The target was glutathione peroxidase from Basidiomycota.

Target sequence: MSAAVKQLVDTAISSQFIAVFSKSYCPYCRKAKALLNELSLPEGKSIKVFELDELDNGADIQNYLAEKTGQRTVPNIFIQGKHVGGSDDLSKAKSSGALTKLIQV

Starting antibody Fv, numbered sequentially along each chain: VH: EVQLVESGGGLVQPGRSLRLSCAASGFTIDDYLTNWVRQAPGKGLEWVSGILDGAKMISYADSVQGRFTISRDNGKNSLYLQMNSLRAEDTALYFCAKIDFGGSDGGGIGVWGQGTMVTVSS VL: QSELTQPRSVSGSPGQSVTISCTGSSSKIGPFKDVHWYQQHPGKAPKLLISGNDKRPSGVPDRFSGSKSGNTASLTISGLQAEDEADYYCQSFDYSNDRTVFGTGTDVTVL

Predicted complex (target, then binder):
Amino acid sequence: MSAAVKQLVDTAISSQFIAVFSKSYCPYCRKAKALLNELSLPEGKSIKVFELDELDNGADIQNYLAEKTGQRTVPNIFIQGKHVGGSDDLSKAKSSGALTKLIQV
Amino acid sequence: EVQLVESGGGLVQPGRSLRLSCAASGFTIDDYLTNWVRQAPGKGLEWVSGILDGAKMISYADSVQGRFTISRDNGKNSLYLQMNSLRAEDTALYFCAKIDFGGSDGGGIGVWGQGTMVTVSS
Amino acid sequence: QSELTQPRSVSGSPGQSVTISCTGSSSKIGPFKDVHWYQQHPGKAPKLLISGNDKRPSGVPDRFSGSKSGNTASLTISGLQAEDEADYYCQSFDYSNDRTVFGTGTDVTVL
Repeated sequence: MSAAVKQLVDTAISSQFIAVFSKSYCPYCRKAKALLNELSLPEGKSIKVFELDELDNGADIQNYLAEKTGQRTVPNIFIQGKHVGGSDDLSKAKSSGALTKLIQV
Repeated sequence: EVQLVESGGGLVQPGRSLRLSCAASGFTIDDYLTNWVRQAPGKGLEWVSGILDGAKMISYADSVQGRFTISRDNGKNSLYLQMNSLRAEDTALYFCAKIDFGGSDGGGIGVWGQGTMVTVSS
Repeated sequence: QSELTQPRSVSGSPGQSVTISCTGSSSKIGPFKDVHWYQQHPGKAPKLLISGNDKRPSGVPDRFSGSKSGNTASLTISGLQAEDEADYYCQSFDYSNDRTVFGTGTDVTVL
């Protein structure tokens, strides 16, 4: 695994309030992005989406995420550095109230 | 313990209507892309329709467009297929199917129902 | 209505290997467009055999393997056994129109 990919991913996870590793055409990615975009985020906080199908190193990023998290599939979602998981994990967090807590500063 | 159970099949005359139901247990149906897939006797699998509410995704095979309507009742954790203007070629075993995209389980249809038989005959 | 092409049938003797091809357009099979495989015995619902091109779900014997190259996916059954006699379907998702697409199906016969 290239050191450049590792640094790109680790930096994205640590520096972005919400990081979504996505594929632009994926229905579950579309669902997850729609859910996140409906959230009322703290002032100045935003969502960063990485569309792996549009990146030259997208496959390497997906492989590194699988090594790092145990999850190969997209969407692959991080909130304040914590691994939330995929679309079904995000929906479960919303339903349980855990998502509201995850987005607090 | 994840299950899909279809019901509502039967024998109907051409031109009539039938409503299929699929009760989901062990997962929240609104979270997943769910589908109807049919198989005519001695034939292959044919996708009929799919729905994923959060993606505003409702789609139909050309052969059923305008005659069939897919829907959900999240309160009953159930998927439905309203079949209008039925034709002999709609005769098939109808399966309810859950597609796992982008979750912990990968893609593909990991959960199928047993099927409910629809026979359209005069 | 299906746009994924499979051979109608393949056959082999016990212990041999057979390979089933699945070919589709670039909107259905290609980079980042996964193919899944199902086994169906008579009178039974289909069973997921391979997901994500090459992943075996828990409980699927390792004699089943999948691969994808270009616009073609392949399922290989090595060490063919009598219980492998069944119908096999590939499946993908056509992201151009949000439709699930099945292959035409392949009847595997064990001689």

All structures and outcomes came from comparing computational predictions, and none was measured.

## Candidate 1: heavy-chain A55G

Heavy-chain A55G, in CDR-H2, was predicted to be strongly affinity-reducing relative to the starting design. The alanine had only grazed target P27, R30 and K31, yet the glycine variant could not be placed reliably on the target. Such light contacts did not explain the loss, although glycine may have made the loop too flexible.

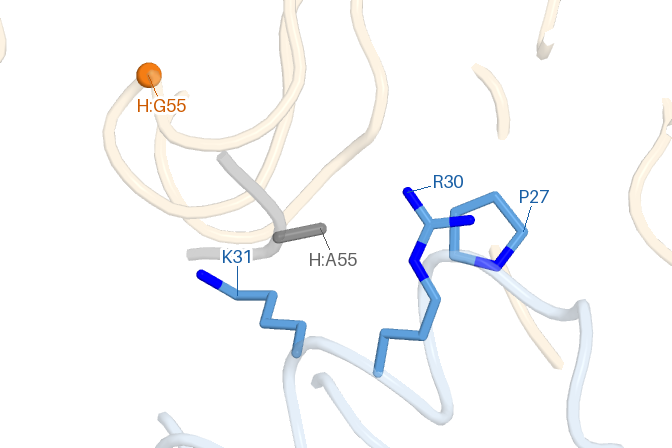
Heavy-chain A55G is overlaid on the earlier pose, with the old side chain in gray, the new residue in orange and target P27, R30 and K31 in blue. Here and below, any dashes link polar atoms that lie close in one sampled model; a bond that most other predictions lack is treated as absent in the text.

## Candidate 2: heavy-chain Y32H

For heavy-chain Y32H, in CDR-H1, modelled binding showed a large loss against the starting design. The tyrosine had rested against target D88 and hydrogen-bonded to it, whereas histidine gave no dependable binding geometry. The shorter side chain may have been unable to reach the carboxylate.

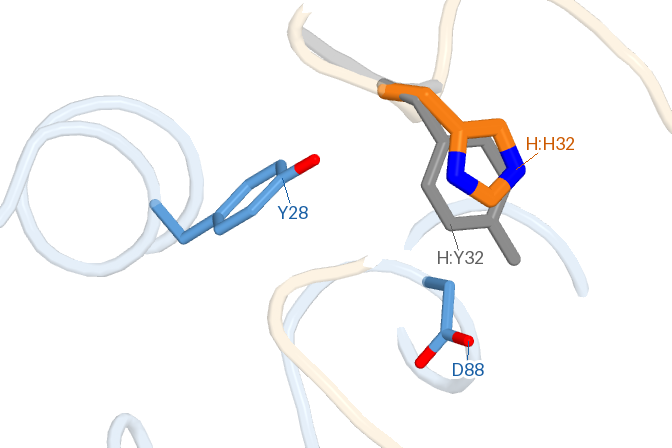
Heavy-chain Y32H is overlaid on the earlier pose beside target Y28 and D88.

## Candidate 3: light-chain Y95I

The complex bearing light-chain Y95I, in CDR-L3, was expected to be far looser than the starting one. The tyrosine had covered target Y25, C26 and P27, and with isoleucine the binder's position became uncertain. A compact, branched side chain probably could not replace the broad ring.

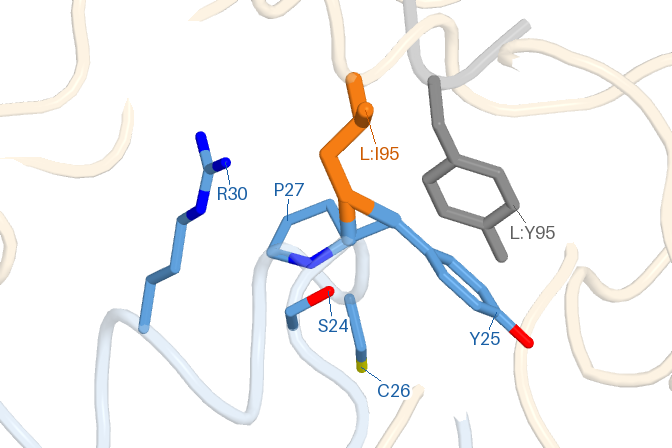
Light-chain Y95I is shown with target S24, Y25, C26, P27 and R30.

## Candidate 4: heavy-chain L33W

Heavy-chain L33W, in CDR-H1, was computed to reduce affinity relative to the start. The leucine's backbone had hydrogen-bonded to target Y28, and no trustworthy arrangement emerged with tryptophan. The bulky indole may have crowded that close approach.

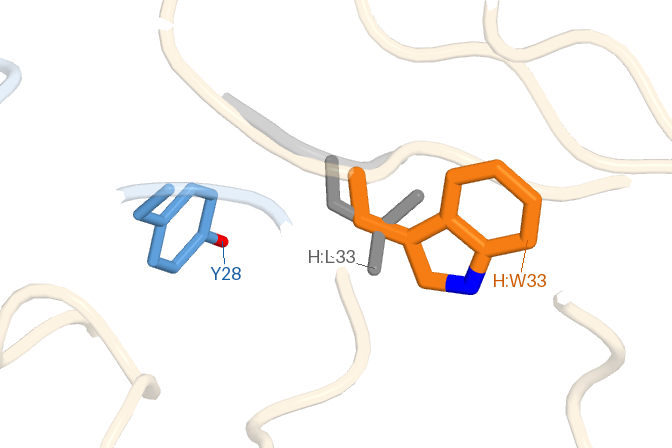
Heavy-chain L33W is shown beside target Y28.

## Candidate 5: heavy-chain G106L

Predicted binding of heavy-chain G106L, in CDR-H3, fell far below that of the starting design. The glycine had made no consistent contact with the target, and the leucine variant had no well-defined placement. Contacts left the result unexplained, though a large hydrophobic group might have disturbed the loop.

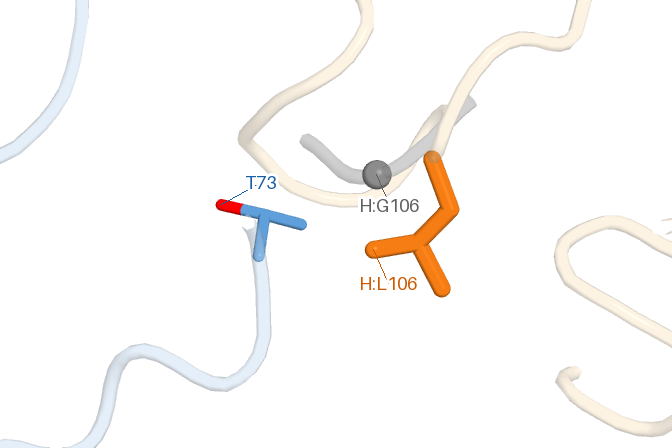
Heavy-chain G106L is overlaid on the earlier pose near target T73.

## Candidate 6: heavy-chain M57D

With heavy-chain M57D, in CDR-H2, the complex was modelled as much looser than at the start. Methionine had lain against target P27, whereas the aspartate variant could not be positioned with confidence. A short, charged side chain was probably a poor partner for the nonpolar proline ring.

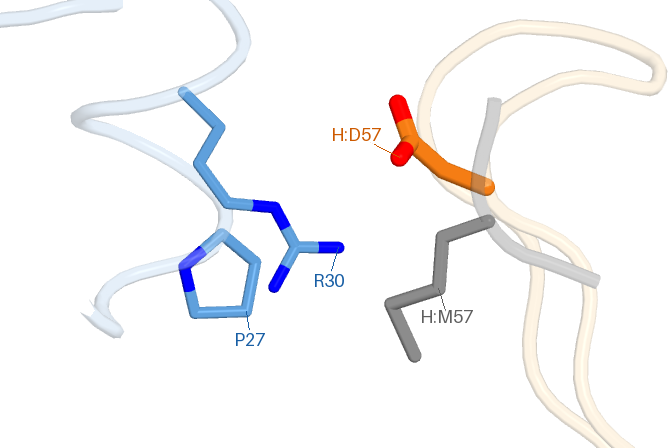
Heavy-chain M57D is overlaid on the earlier pose with target P27 and R30.

## Candidate 7: light-chain D98G

The prediction for light-chain D98G, in CDR-L3, was a sharp reduction in affinity from the start. The aspartate had formed a salt bridge with target R30, and without it the binding mode was unresolved. Loss of the charge pair was a plausible cause, perhaps compounded by the flexibility of glycine.

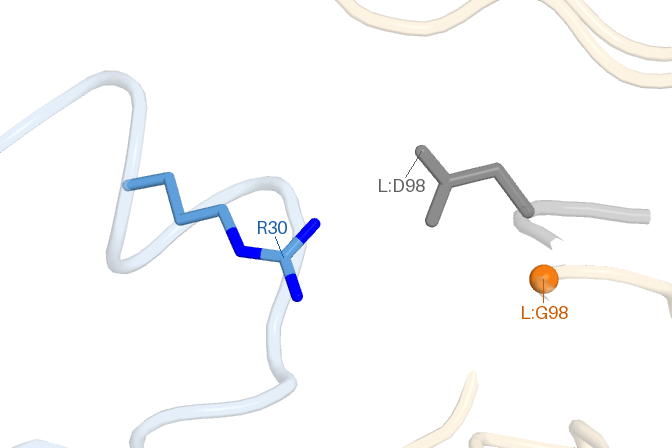
Light-chain D98G is shown beside target R30.

## Candidate 8: heavy-chain F101M

Computed binding of heavy-chain F101M, in CDR-H3, was about level with the starting design, which remained the best design so far. Phenylalanine had leaned on target Y28, and methionine kept that contact while reaching target S87 and D88. Elsewhere, the backbone hydrogen bond between light-chain F32 and target Y25 disappeared, so gains and losses may have cancelled.

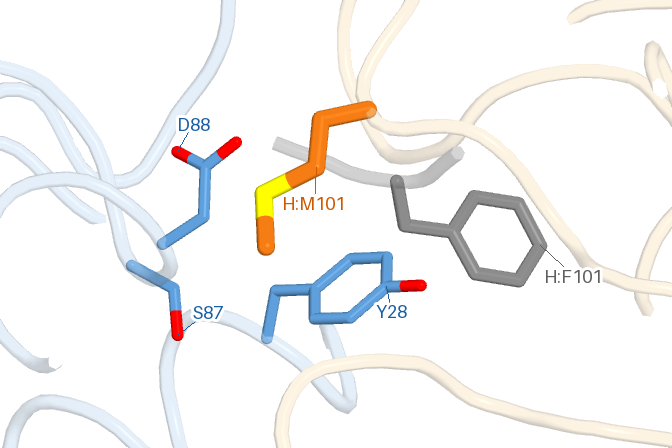
Heavy-chain F101M is shown with target Y28, S87 and D88.

## Candidate 9: light-chain Y95L

The complex carrying light-chain Y95L was predicted to be looser than the starting one. Where tyrosine had spanned target Y25, C26 and P27, leucine met only P27. The binder shifted, and light-chain F32 lost its backbone hydrogen bond to target Y25. Together with the isoleucine variant, this suggested that hydrophobicity alone could not substitute for tyrosine.

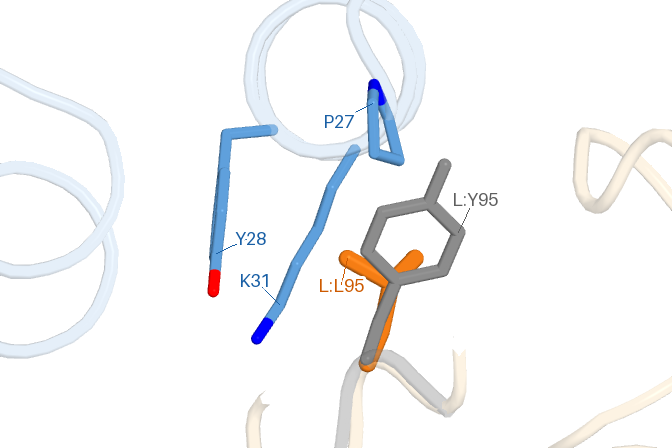
Light-chain Y95L is shown with target P27, Y28 and K31, with the earlier binder overlaid on the new pose.

## Candidate 10: light-chain F32G

Light-chain F32G, in CDR-L1, was predicted to be affinity-enhancing and was carried forward in the best design so far. Phenylalanine had contacted target K23, Y25, D53 and A59, with a backbone hydrogen bond to Y25, while glycine merely brushed Y25. The contacts did not account for the gain, but the ring may have fitted only at the cost of strain.

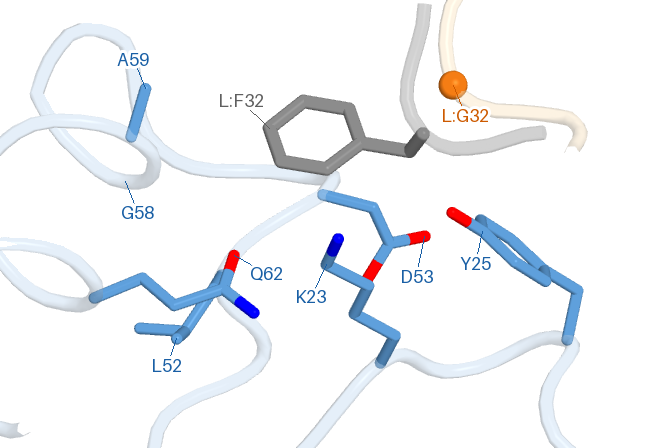
Light-chain F32G is shown among target residues including K23, Y25, D53 and A59.

## Candidate 11: heavy-chain L52F

For heavy-chain L52F, in CDR-H2, modelled binding showed a loss relative to the best design so far. Both side chains sat against target P27, Y28 and K31. Heavy-chain L33 and F101 gained packing with target Y28 and C26, respectively, and light-chain K33 with target Y25, while heavy-chain A55 lost contact with target K31. The added contacts did not explain the decline, although the larger ring may have fitted less comfortably.

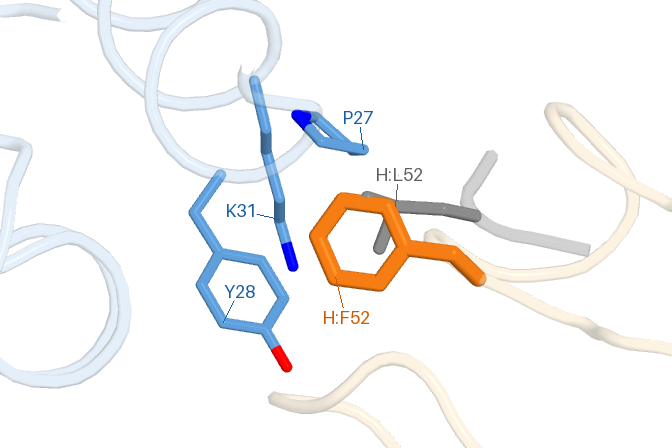
Heavy-chain L52F is shown with target P27, Y28 and K31.

## Candidate 12: heavy-chain K56I

The complex bearing heavy-chain K56I, in CDR-H2, was expected to be tighter than that of the best design so far, and the mutation was kept alongside light-chain F32G. Lysine had lacked a stable target contact, whereas isoleucine settled against target R30 and K31. The binder shifted, and target K31 gained a salt bridge with heavy-chain D53 while losing contact with heavy-chain A55. Isoleucine probably suited the aliphatic stems of these basic residues better than another positive charge did.

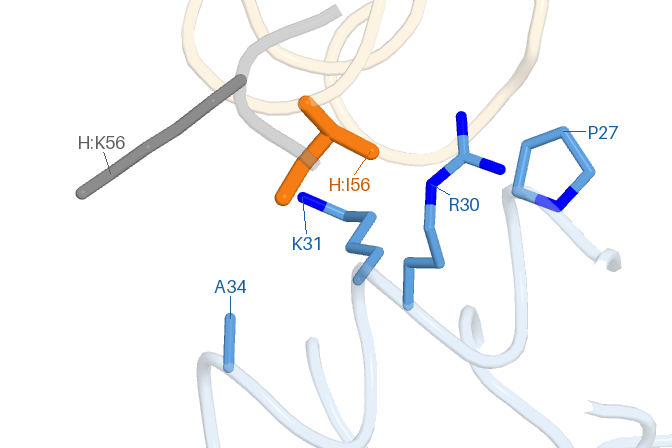
Heavy-chain K56I is shown with target P27, R30, K31 and A34.

## Candidate 13: heavy-chain G106D

Heavy-chain G106D was computed to be roughly affinity-neutral against the best design so far and was not retained. Glycine had no persistent target contact, and aspartate only skimmed target T73. Glycine was thus apparently not essential, and a polar side chain may have been easier to accommodate than leucine, although the two were tried in different backgrounds.

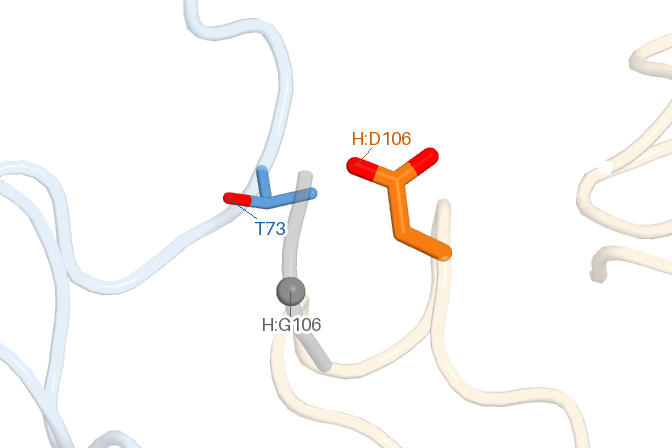
Heavy-chain G106D is shown near target T73, with the earlier binder overlaid on the new pose.

## Candidate 14: heavy-chain I99D

Predicted binding of heavy-chain I99D, in CDR-H3, showed a gain over the best design so far, and the mutation joined the two already kept. In the preceding best design, isoleucine had made only marginal contact with target Y28, whereas aspartate hydrogen-bonded to it. A carboxylate is a good acceptor for a tyrosine hydroxyl, which plausibly explained the improvement.

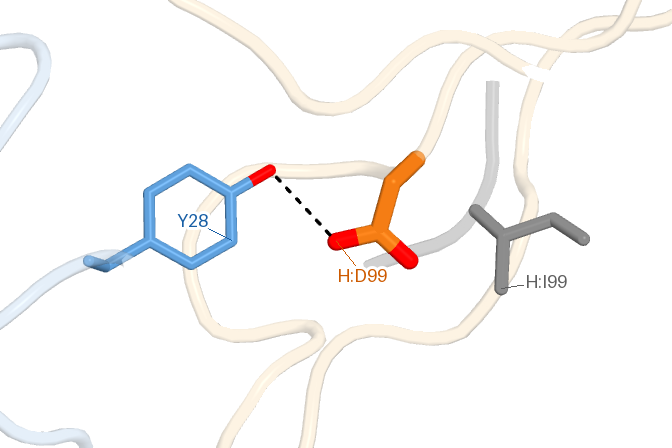
Heavy-chain I99D is shown beside target Y28.

## Candidate 15: light-chain F93Y

With light-chain F93Y, in CDR-L3, the complex was modelled as looser than that of the best design so far. Either ring rested on target P27, but the variant lost a hydrogen bond between heavy-chain Y32 and target K92. Accommodating the added hydroxyl may have subtly disturbed the wider interface.

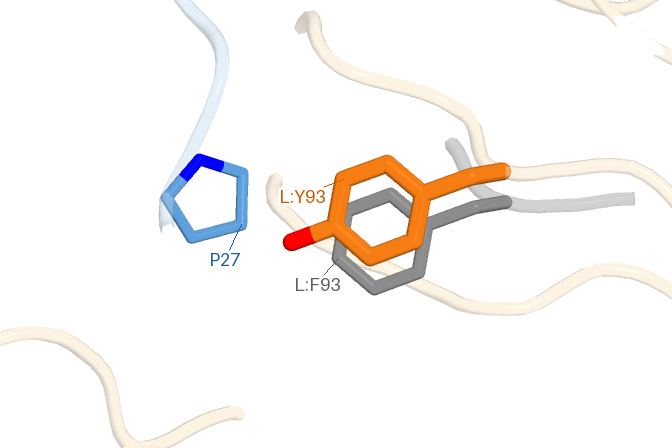
Light-chain F93Y is shown beside target P27.

## Candidate 16: heavy-chain Y32K

Heavy-chain Y32K was predicted to be strongly affinity-reducing relative to the best design so far. Tyrosine had packed against target D88 and hydrogen-bonded to both D88 and K92. Lysine stayed against D88 and formed a salt bridge with it, but lost the bond to K92, while heavy-chain F101 gained contact with target T73. As with histidine, the likely deficit was the ring-mounted hydroxyl, which can both donate and accept hydrogen bonds.

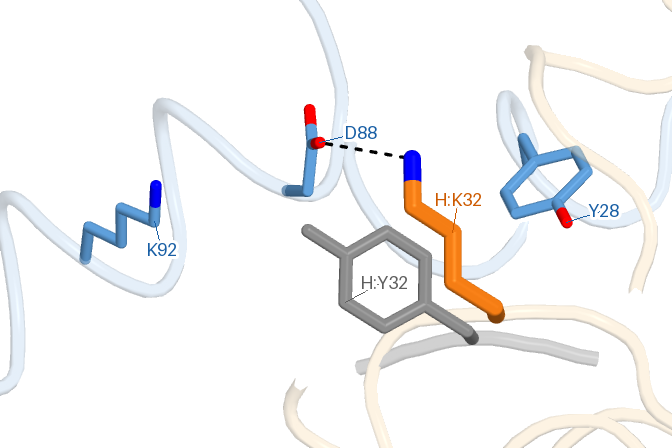
Heavy-chain Y32K is shown with target Y28, D88 and K92.

## The resulting design and the target's preferences

The best design overall combined light-chain F32G with heavy-chain K56I and I99D. It was predicted to bind far better than the start, with a confidently modelled interface.

Its sequence was: VH: EVQLVESGGGLVQPGRSLRLSCAASGFTIDDYLTNWVRQAPGKGLEWVSGILDGAIMISYADSVQGRFTISRDNGKNSLYLQMNSLRAEDTALYFCAKDDFGGSDGGGIGVWGQGTMVTVSS VL: QSELTQPRSVSGSPGQSVTISCTGSSSKIGPGKDVHWYQQHPGKAPKLLISGNDKRPSGVPDRFSGSKSGNTASLTISGLQAEDEADYYCQSFDYSNDRTVFGTGTDVTVL

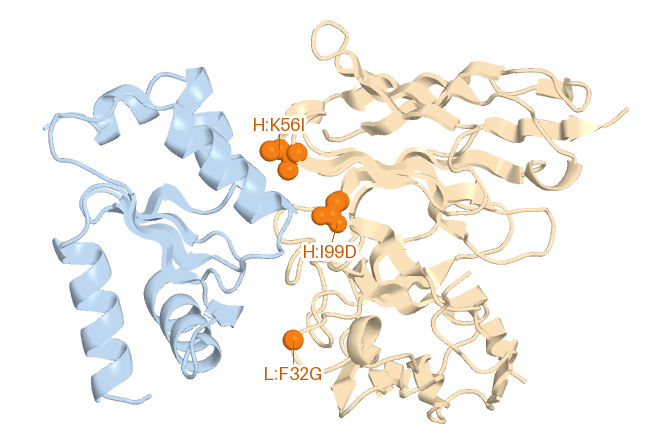
The whole final complex is shown with the target in pale blue, the binder in pale orange and the side chains that differ from the start as orange spheres.

The predictions favored nonpolar packing around target P27, supplied by heavy-chain L52 and M57 and light-chain F93 and Y95, with that tyrosine extending over target Y25 and C26. Target Y28 was best served by packing from heavy-chain L33 and F101, a backbone hydrogen bond from L33, and an acceptor at heavy-chain D99. Methionine was tolerated in place of F101. Heavy-chain S104 touched target C26 and hydrogen-bonded to the backbone of target V74, but was never varied.

Around target R30 and K31, the predictions favored acidic partners at light-chain D98 and heavy-chain D53, with isoleucine rather than lysine at heavy-chain position 56. Target D88 and K92 were best matched by tyrosine at heavy-chain position 32, while glycine was preferred to phenylalanine at light-chain position 32.

In the heavy chain, the predictions argued against larger aromatics at positions 33 and 52, glycine at 55, aspartate at 57 and leucine at 106. In the light chain, they disfavored an added hydroxyl at 93, aliphatic replacements at 95 and removal of the carboxylate at 98. Overall, they favored side chains matched in size and chemistry to their target partners over those that simply touched more of the surface.